# Reading a nanobody interface on a MarR family regulator

The starting design is a 125-residue nanobody directed at a bacterial MarR family EPS-associated transcriptional regulator. Every structure and binding effect described here is computed, not measured.

Target sequence: MDQDTNLKLLRYLEAHPQVSQRELAEHLGVSLGKANYCLKALIDKGMVKARNFKNSDNKRSYLYLLTPKGIERKASITVSFLQRKMEEYEHLKHEIAQLQQEVAENGANDEQAGGPKA

Starting nanobody: QVQLVESGGGVVQTGDSLMLSCTVSGHISKIYVSGWFRQTPRKQREFVAAIGSIDDSTIYGNSVKGRFTVSRDNAKNMVYLRMNSLKPEDTAVYFCAVSEHLIEDDDDPELYDYWGQGTQVTVSS

Backbone model:
């Protein structure tokens, strides 16, 4: 499970501790089995605690709570994710500036070269 | 390799009580849900009861609610089904099953990873 998926999962569980596994899978854009695997991994690593919350119609519902370790992990990944996104922004900003300059140079070249001769 | 062995089945009279046991052995990382199912020859396997390992929360099939109790003993790797007020309709082969997954549909047999071979319970009228 990559860091982006870990962050999405921890953030969503913090905001929606009563989420069903099907809803979680939809949010993450993964299969139900993958969502279950990811939850199990976080619980086994001690980042998330699960409790049975409410059961109805032969269905088991869980309450998910981030542990102190899970909160620290979420914070760590958030910093790393922000740093990566800031780098991507600077690269995109630079790329846009290069394209804007190219358009300006093409317009200037067109005016110089395109002073059409009647 | 994981093995589940049921015991405690037998022939009893209507109104009697019986306790089934399931011993879980072998290499298994973590059991999240333990369940009991039962089957008669001409019907699909019926969900009876399940217990979650996180907080021992239980779920019961409608036909056994109030009469059956599922429990477990983690130190002994055992799962139990106490059956009270038995009826002829409870006659079936009883299977224990366990899941290494956090499951939300306890009555879906496809979600259980390991199964026992079953023990016969026969309730005479």
């Amino acid at each position: 499970m990559d860091q982006d998926t870990n962050l999405k999962l921890l953030r969503y569980l913090e905001a929606h501790p009563q989420v069903s596994q099907r809803e979680l899978a939809e949010h993450l854009g993964v299969s139900l089995g993958k969502a279950n695997y990811c939850l199990k991994a976080l619980i086994d690593k001690g980042m998330v605690k699960a409790r049975n919350f409410k059961n109805s119609d032969n269905k088991r519902s869980y309450l998910y709570l981030l542990t102190p370790k899970g909160i620290e992990r979420k914070a760590s990944i958030t910093v790393s994710f922000l740093q990566r996104k800031m780098e991507e922004y600077e690269h995109l900003k630079h790329e846009i500036a290069q394209l804007q300059q190219e358009v300006a140079e093409n317009g200037a070249n067109d005016e110089q070269a395109g002073g059409p001769k009647a | 390799q994981v093995q589940l062995v049921e015991s405690g089945g037998g022939v009893v009279q209507t109104g009697d009580s019986l306790m089934l046991s399931c011993t879980v052995s072998g290499h298994i990382s973590k059991i999240y849900v333990s369940g009991w199912f039962r089957q008669t020859p001409r019907k699909q396997r019926e969900f009876v009861a399940a217990i979650g390992s996180i907080d021992d929360s239980t779920i019961y099939g409608n036909s056994v609610k109030g009469r059956f109790t599922v429990s477990r003993d983690n130190a002994k790797n055992m799962v139990y089904l106490r059956m009270n007020s038995l009826k002829p309709e409870d006659t079936a082969v009883y299977f224990c099953a366990v899941s290494e997954h956090l499951i939300e549909d306890d009555d879906d047999p496809e979600l259980y990873d390991y199964w026992g071979q079953g023990t016969q319970v026969t309730v005479s009228s």

Numbering runs sequentially along each chain, without an antibody numbering scheme. Residues belong to the nanobody unless marked as the target's.

In CDR1, Tyr32 hydrogen-bonds to target Asp44 on a helix. CDR2 lies against the target's strands, with Ile54 on target Ala50 and Tyr62, and Ile59 along target Asn55, Asn58, Lys59 and Arg60. CDR3 sets Leu102 against target Ile43 and Tyr62, then presents an acidic stretch to target Arg22, Lys59 and Arg60.

Each mutant is built from, and compared with, the best design so far, called the reference.

## 1. Y32D/L102D/D107E

Indicate whether Y32D/L102D/D107E is predicted to raise, lower or preserve binding.

Result: Lowers it sharply, and no reliable pose emerges. Asp32 puts a negative charge where tyrosine bonded to target Asp44, and Asp102 puts another where leucine met target Ile43 and Tyr62. Either could be costly, but neither is separated from the lengthening of Asp107, which rested on target Asn58.

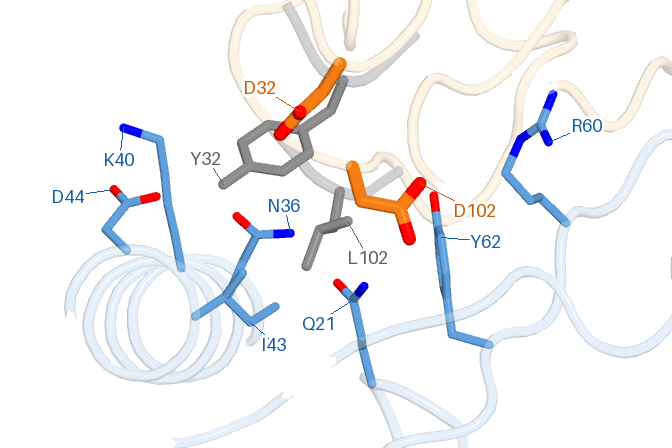
L102D and Y32D overlaid on the earlier pose near target Ile43, Asp44 and Tyr62, with old side chains gray, new ones orange and target residues blue. Dashes in these pictures mark polar contacts in a single prediction; the text follows the consensus of the predictions, so the two can differ.

## 2. D105N

Does D105N reduce predicted binding?

Result: No, binding holds. Asp105 in CDR3 forms salt bridges with target Arg22 and Lys59, whereas neutral asparagine only grazes target Asn58 and Lys59. Those bridges appear dispensable, perhaps because water competes for the charges. The reference is unchanged.

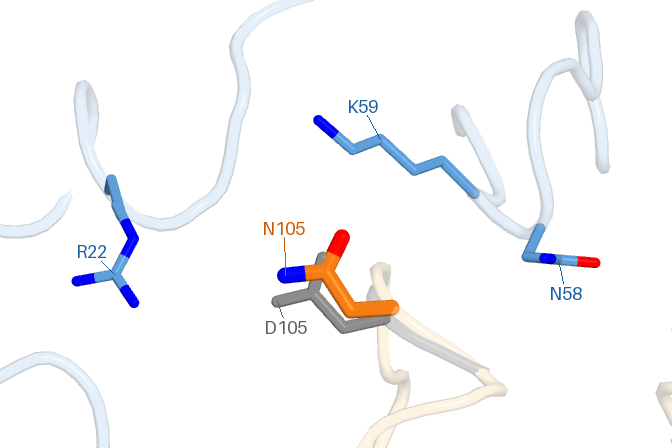
D105N with target Arg22, Asn58 and Lys59.

## 3. S29L/I54T/I59S

Is S29L/I54T/I59S expected to increase affinity?

Result: No; a decrease is expected. In CDR1, Ser29 brushed target Lys40, while Leu29 finds no lasting partner. Thr54 trades packing for a hydrogen bond to the backbone of target Ala50, and Ser59 gives up most of isoleucine's broad contact. Lost nonpolar surface is a plausible cause, though no single substitution can be blamed.

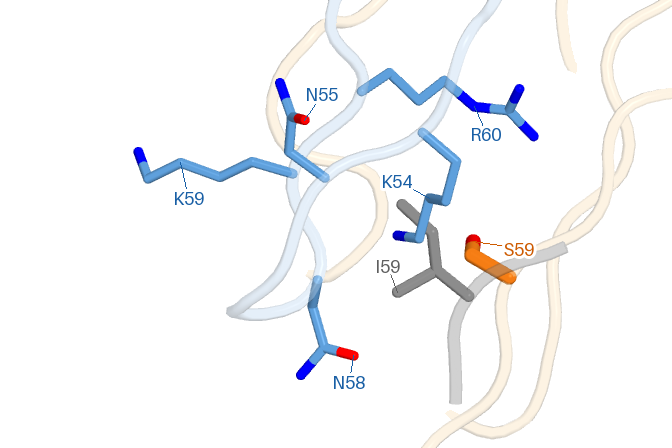
I59S with target Lys54, Asn55, Asn58, Lys59 and Arg60.

## 4. S57I

If the nanobody carried S57I, would its predicted binding get stronger?

Result: Yes, much stronger. Ser57 in CDR2 hydrogen-bonded to target Asn55. Isoleucine instead lies against target Asn52, Phe53 and Lys54, keeping the backbone bond to target Arg60. Neighbouring Thr58 and Ile59 also engage target Lys54, although Ile54 leaves target Tyr62. The larger nonpolar side chain probably seats the loop more snugly. This mutant becomes the reference.

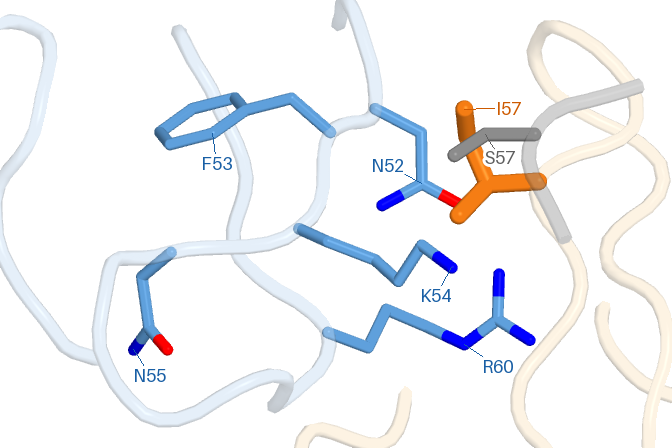
S57I with target Asn52, Phe53, Lys54, Asn55 and Arg60.

## 5. I57T/T58W/L102Y

Does I57T/T58W/L102Y do anything to predicted binding?

Result: Yes, it weakens it greatly. Thr57 hydrogen-bonds to target Arg60 but lacks isoleucine's packing, and Trp58 loses the backbone bond to target Lys54. Tyr102 reaches target Ile43 and Ala50 as well as Tyr62. The CDR2 losses may outweigh that reach, but the effects are entangled.

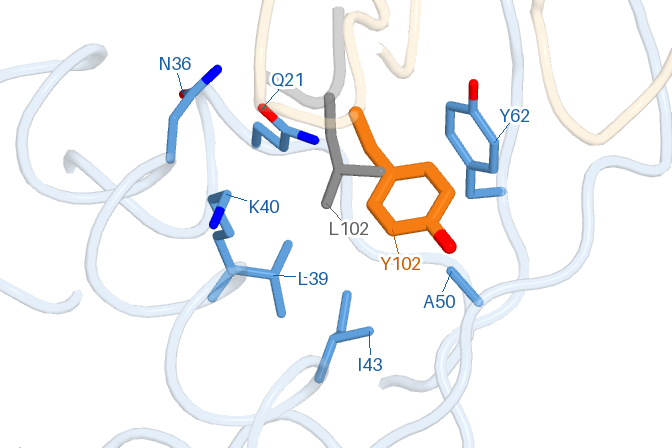
L102Y with target Gln21, Asn36, Ile43, Ala50 and Tyr62.

## 6. I59W

Where does the I59W mutant land relative to the reference in predicted binding?

Result: Far below it. Tryptophan retains isoleucine's contacts with target Lys54 and Arg60 and adds target Asn58 and Lys59. However, Ile54 leaves target Arg51 and Asn52, and Thr58 loses its bond to target Lys54. The bulky ring seems to displace the rest of CDR2.

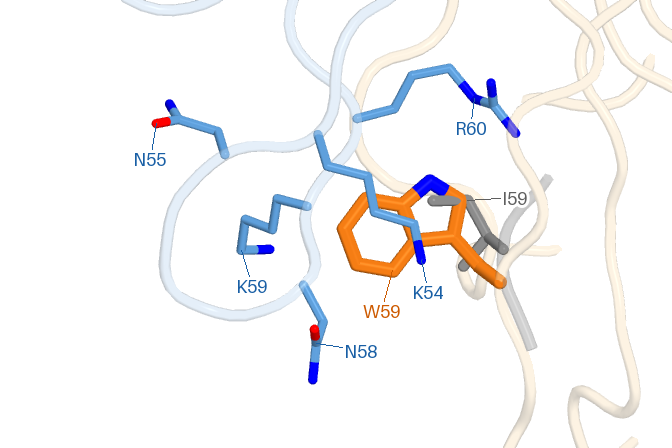
I59W with target Lys54, Asn58, Lys59 and Arg60.

## 7. Y32F

Indicate whether Y32F is predicted to raise, lower or preserve binding.

Result: Lowers it steeply. Phenylalanine still rests on target Lys40 and also meets target Ile43, but it cannot hydrogen-bond to target Asp44. Only a hydroxyl has been removed, so that bond is likely important.

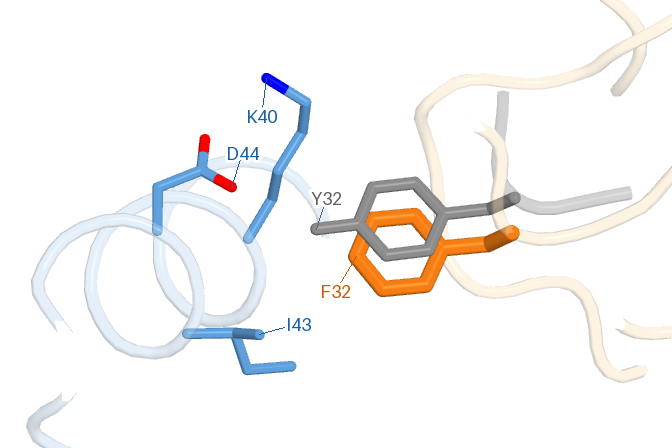
Y32F with target Lys40, Ile43 and Asp44.

## 8. Y32W/I59Y/E104T

Does Y32W/I59Y/E104T reduce predicted binding?

Result: Yes, it reduces it greatly, leaving no trustworthy pose. The mutant removes the hydroxyl at 32, enlarges 59, and shortens Glu104, which bonded to the backbone of target Gln21. The first two resemble substitutions that were costly alone, so threonine's own effect is unknown.

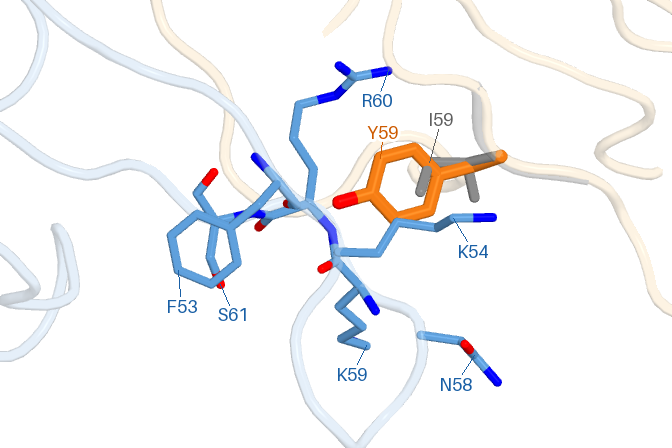
I59Y overlaid on the earlier pose near target Lys54, Asn58, Lys59 and Arg60.

## 9. D55V/H101S/D106G

Is D55V/H101S/D106G expected to increase affinity?

Result: No; a large decrease is expected, and the placement is uncertain. Valine cannot make Asp55's side-chain bond to the backbone of target Asn52, serine offers less surface than His101 did to target Asn36, and glycine cannot form Asp106's salt bridge with target Arg60. Any of these could contribute.

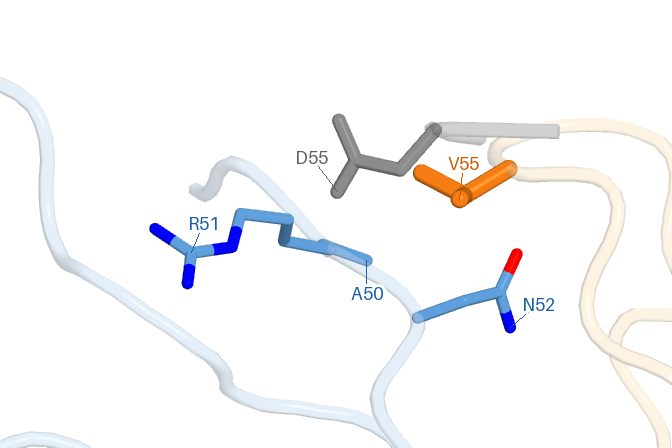
D55V with target Ala50, Arg51 and Asn52.

## 10. D106E

If the nanobody carried D106E, would its predicted binding get stronger?

Result: No, it would weaken markedly. Glutamate keeps the salt bridge with target Arg60 and adds a backbone bond to target Asn58. Elsewhere, Tyr32 leaves target Lys40, and Ile54 leaves target Arg51 and Asn52. The local contacts do not explain the drop; the extra methylene may shift the whole nanobody.

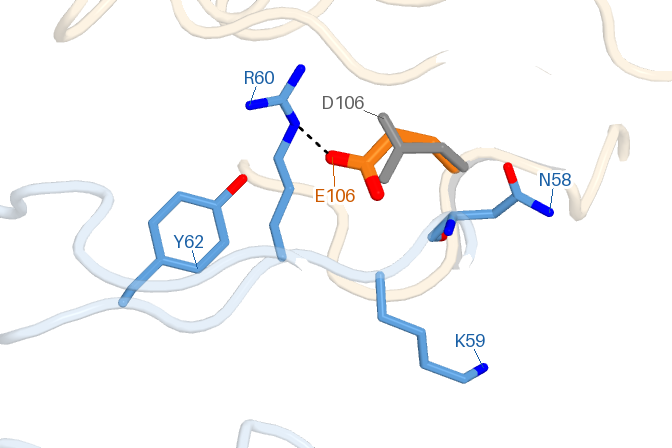
D106E with target Asn58, Lys59, Arg60 and Tyr62.

## 11. I57S/H101P/L111R

Does I57S/H101P/L111R do anything to predicted binding?

Result: Yes, it strengthens it. The restored Ser57 exchanges packing for hydrogen bonds to target Asn52 and Arg60. In CDR3, Pro101 touches target Asn36, Tyr37 and Lys40, where histidine met only the first, and Arg111 reaches target Leu32, where leucine had no stable partner. Ser29 and the Lys30 backbone also gain bonds to target Lys40.

A closer fit along the helix may offset looser CDR2 packing, though no substitution earns individual credit. This mutant becomes the reference.

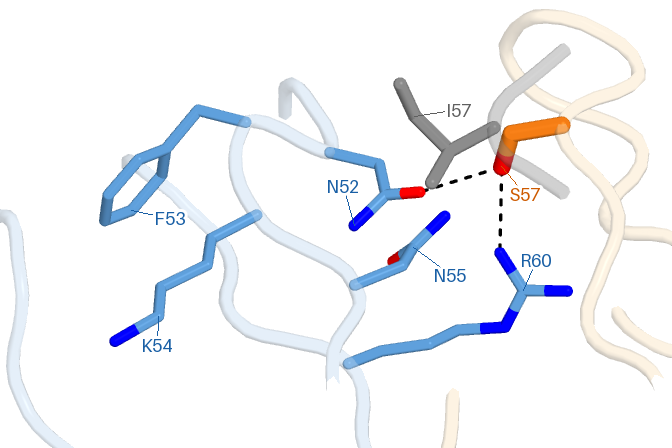
I57S with target Asn52, Phe53, Lys54, Asn55 and Arg60.

## 12. I103W

Where does the I103W mutant land relative to the reference in predicted binding?

Result: Far below it. Tryptophan preserves the CDR3 backbone bond to target Tyr62 and adds contact with target Leu32 and Asn36. Yet Ser29 and Lys30 lose their bonds to target Lys40, as does Glu100 to target Tyr37. The ring may wedge the nanobody away from the helix.

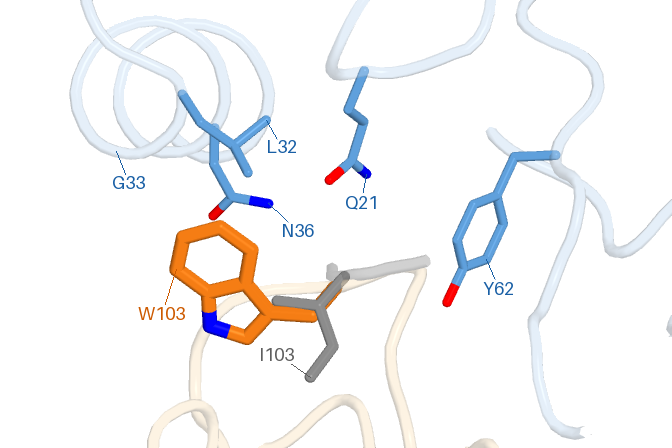
I103W with target Gln21, Leu32, Asn36 and Tyr62.

## 13. K30S/A50Q/I54V

Indicate whether K30S/A50Q/I54V is predicted to raise, lower or preserve binding.

Result: Lowers it sharply, without a dependable pose. Lys30 bonded to target Lys40 through its backbone, which serine could also do. Glutamine adds bulk where the nanobody's Ala50 skimmed target Arg60, and valine trims Ile54 where it met the target's Ala50. The cause remains unresolved.

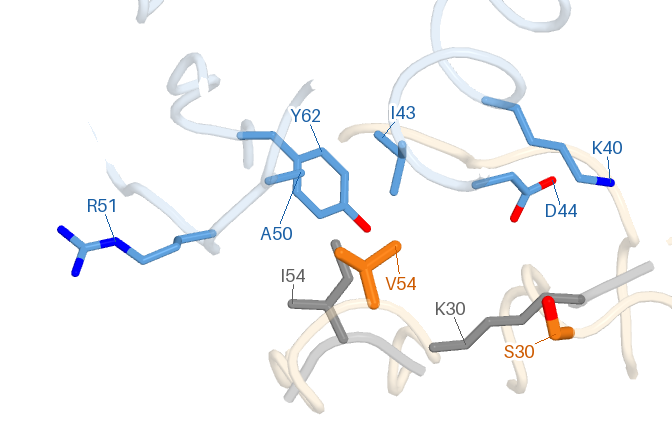
I54V and K30S with target Lys40, Ile43, Ala50 and Tyr62.

## 14. I103M/D106I/R111P

Does I103M/D106I/R111P reduce predicted binding?

Result: Yes, it reduces it greatly, and no convincing pose is found. Ile106 cannot form the salt bridge with target Arg60, and Pro111 removes the long side chain that reached target Leu32. Methionine could in principle keep Ile103's backbone bond to target Tyr62. Lost contacts or a reshaped CDR3 could be responsible.

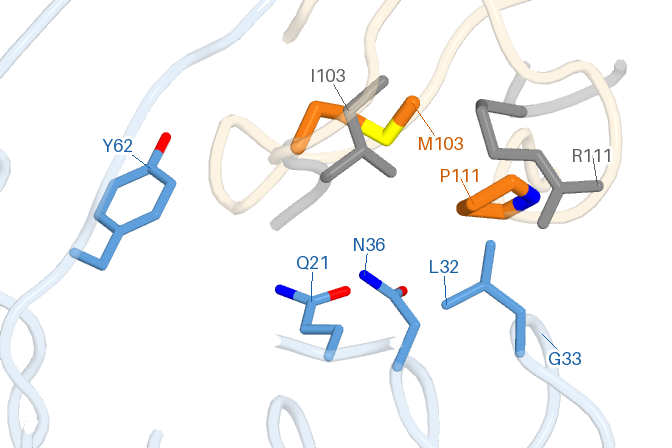
R111P and I103M with target Gln21, Leu32, Asn36 and Tyr62.

## 15. I54S

Is I54S expected to increase affinity?

Result: No; a large decrease is expected. Isoleucine rested on target Ala50, whereas small, polar serine makes no persistent contact. The bonds from Ser29 and Lys30 to target Lys40, and from Glu100 to target Tyr37, also disappear. This suggests that Ile54 steadies the wider interface.

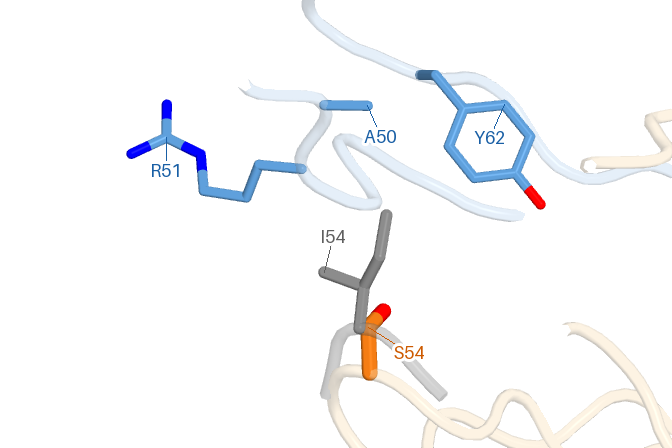
I54S with target Ala50, Arg51 and Tyr62.

## What this target wants from a binder

The best design overall is mutant 11. With serine back at 57, it differs from the start only by H101P/L111R. It has a confidently modelled interface and far stronger predicted binding than the start.

Final nanobody: QVQLVESGGGVVQTGDSLMLSCTVSGHISKIYVSGWFRQTPRKQREFVAAIGSIDDSTIYGNSVKGRFTVSRDNAKNMVYLRMNSLKPEDTAVYFCAVSEPLIEDDDDPERYDYWGQGTQVTVSS

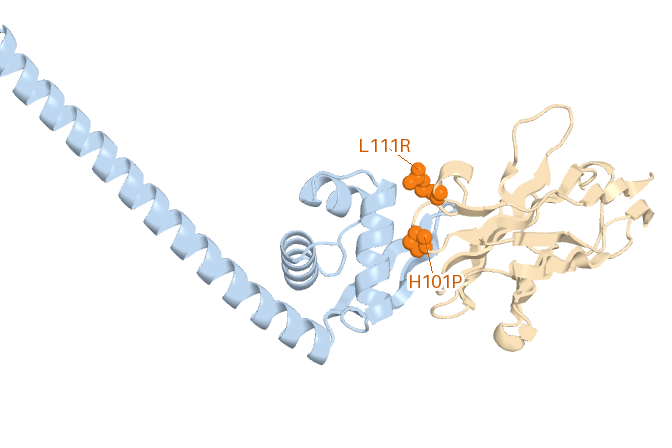
The final complex, with the target pale blue, the nanobody pale orange and side chains that differ from the start as orange spheres.

Along the target's helical face, the predictions favor tyrosine at 32, with its hydroxyl on target Asp44, and the pairing of Pro101 with Arg111. Ser29, Lys30 and Glu100 add hydrogen bonds to target Lys40 and Tyr37. Leu102 and Glu104 sit against target Tyr62, but neither is tested alone.

Against the strands, they favor medium-sized nonpolar side chains, namely isoleucine at 54 and 59, and the short aspartate at 106 facing target Arg60. The charge at 105 appears optional. Isoleucine at 57 helps in the starting background but is untested alongside Pro101 and Arg111.

The predictions argue against removing the hydroxyl at 32, shrinking 54 to serine, lengthening 106, or placing tryptophan at 59 or 103. Extra contacts at one position are a poor bargain when they cost the nanobody its hold elsewhere.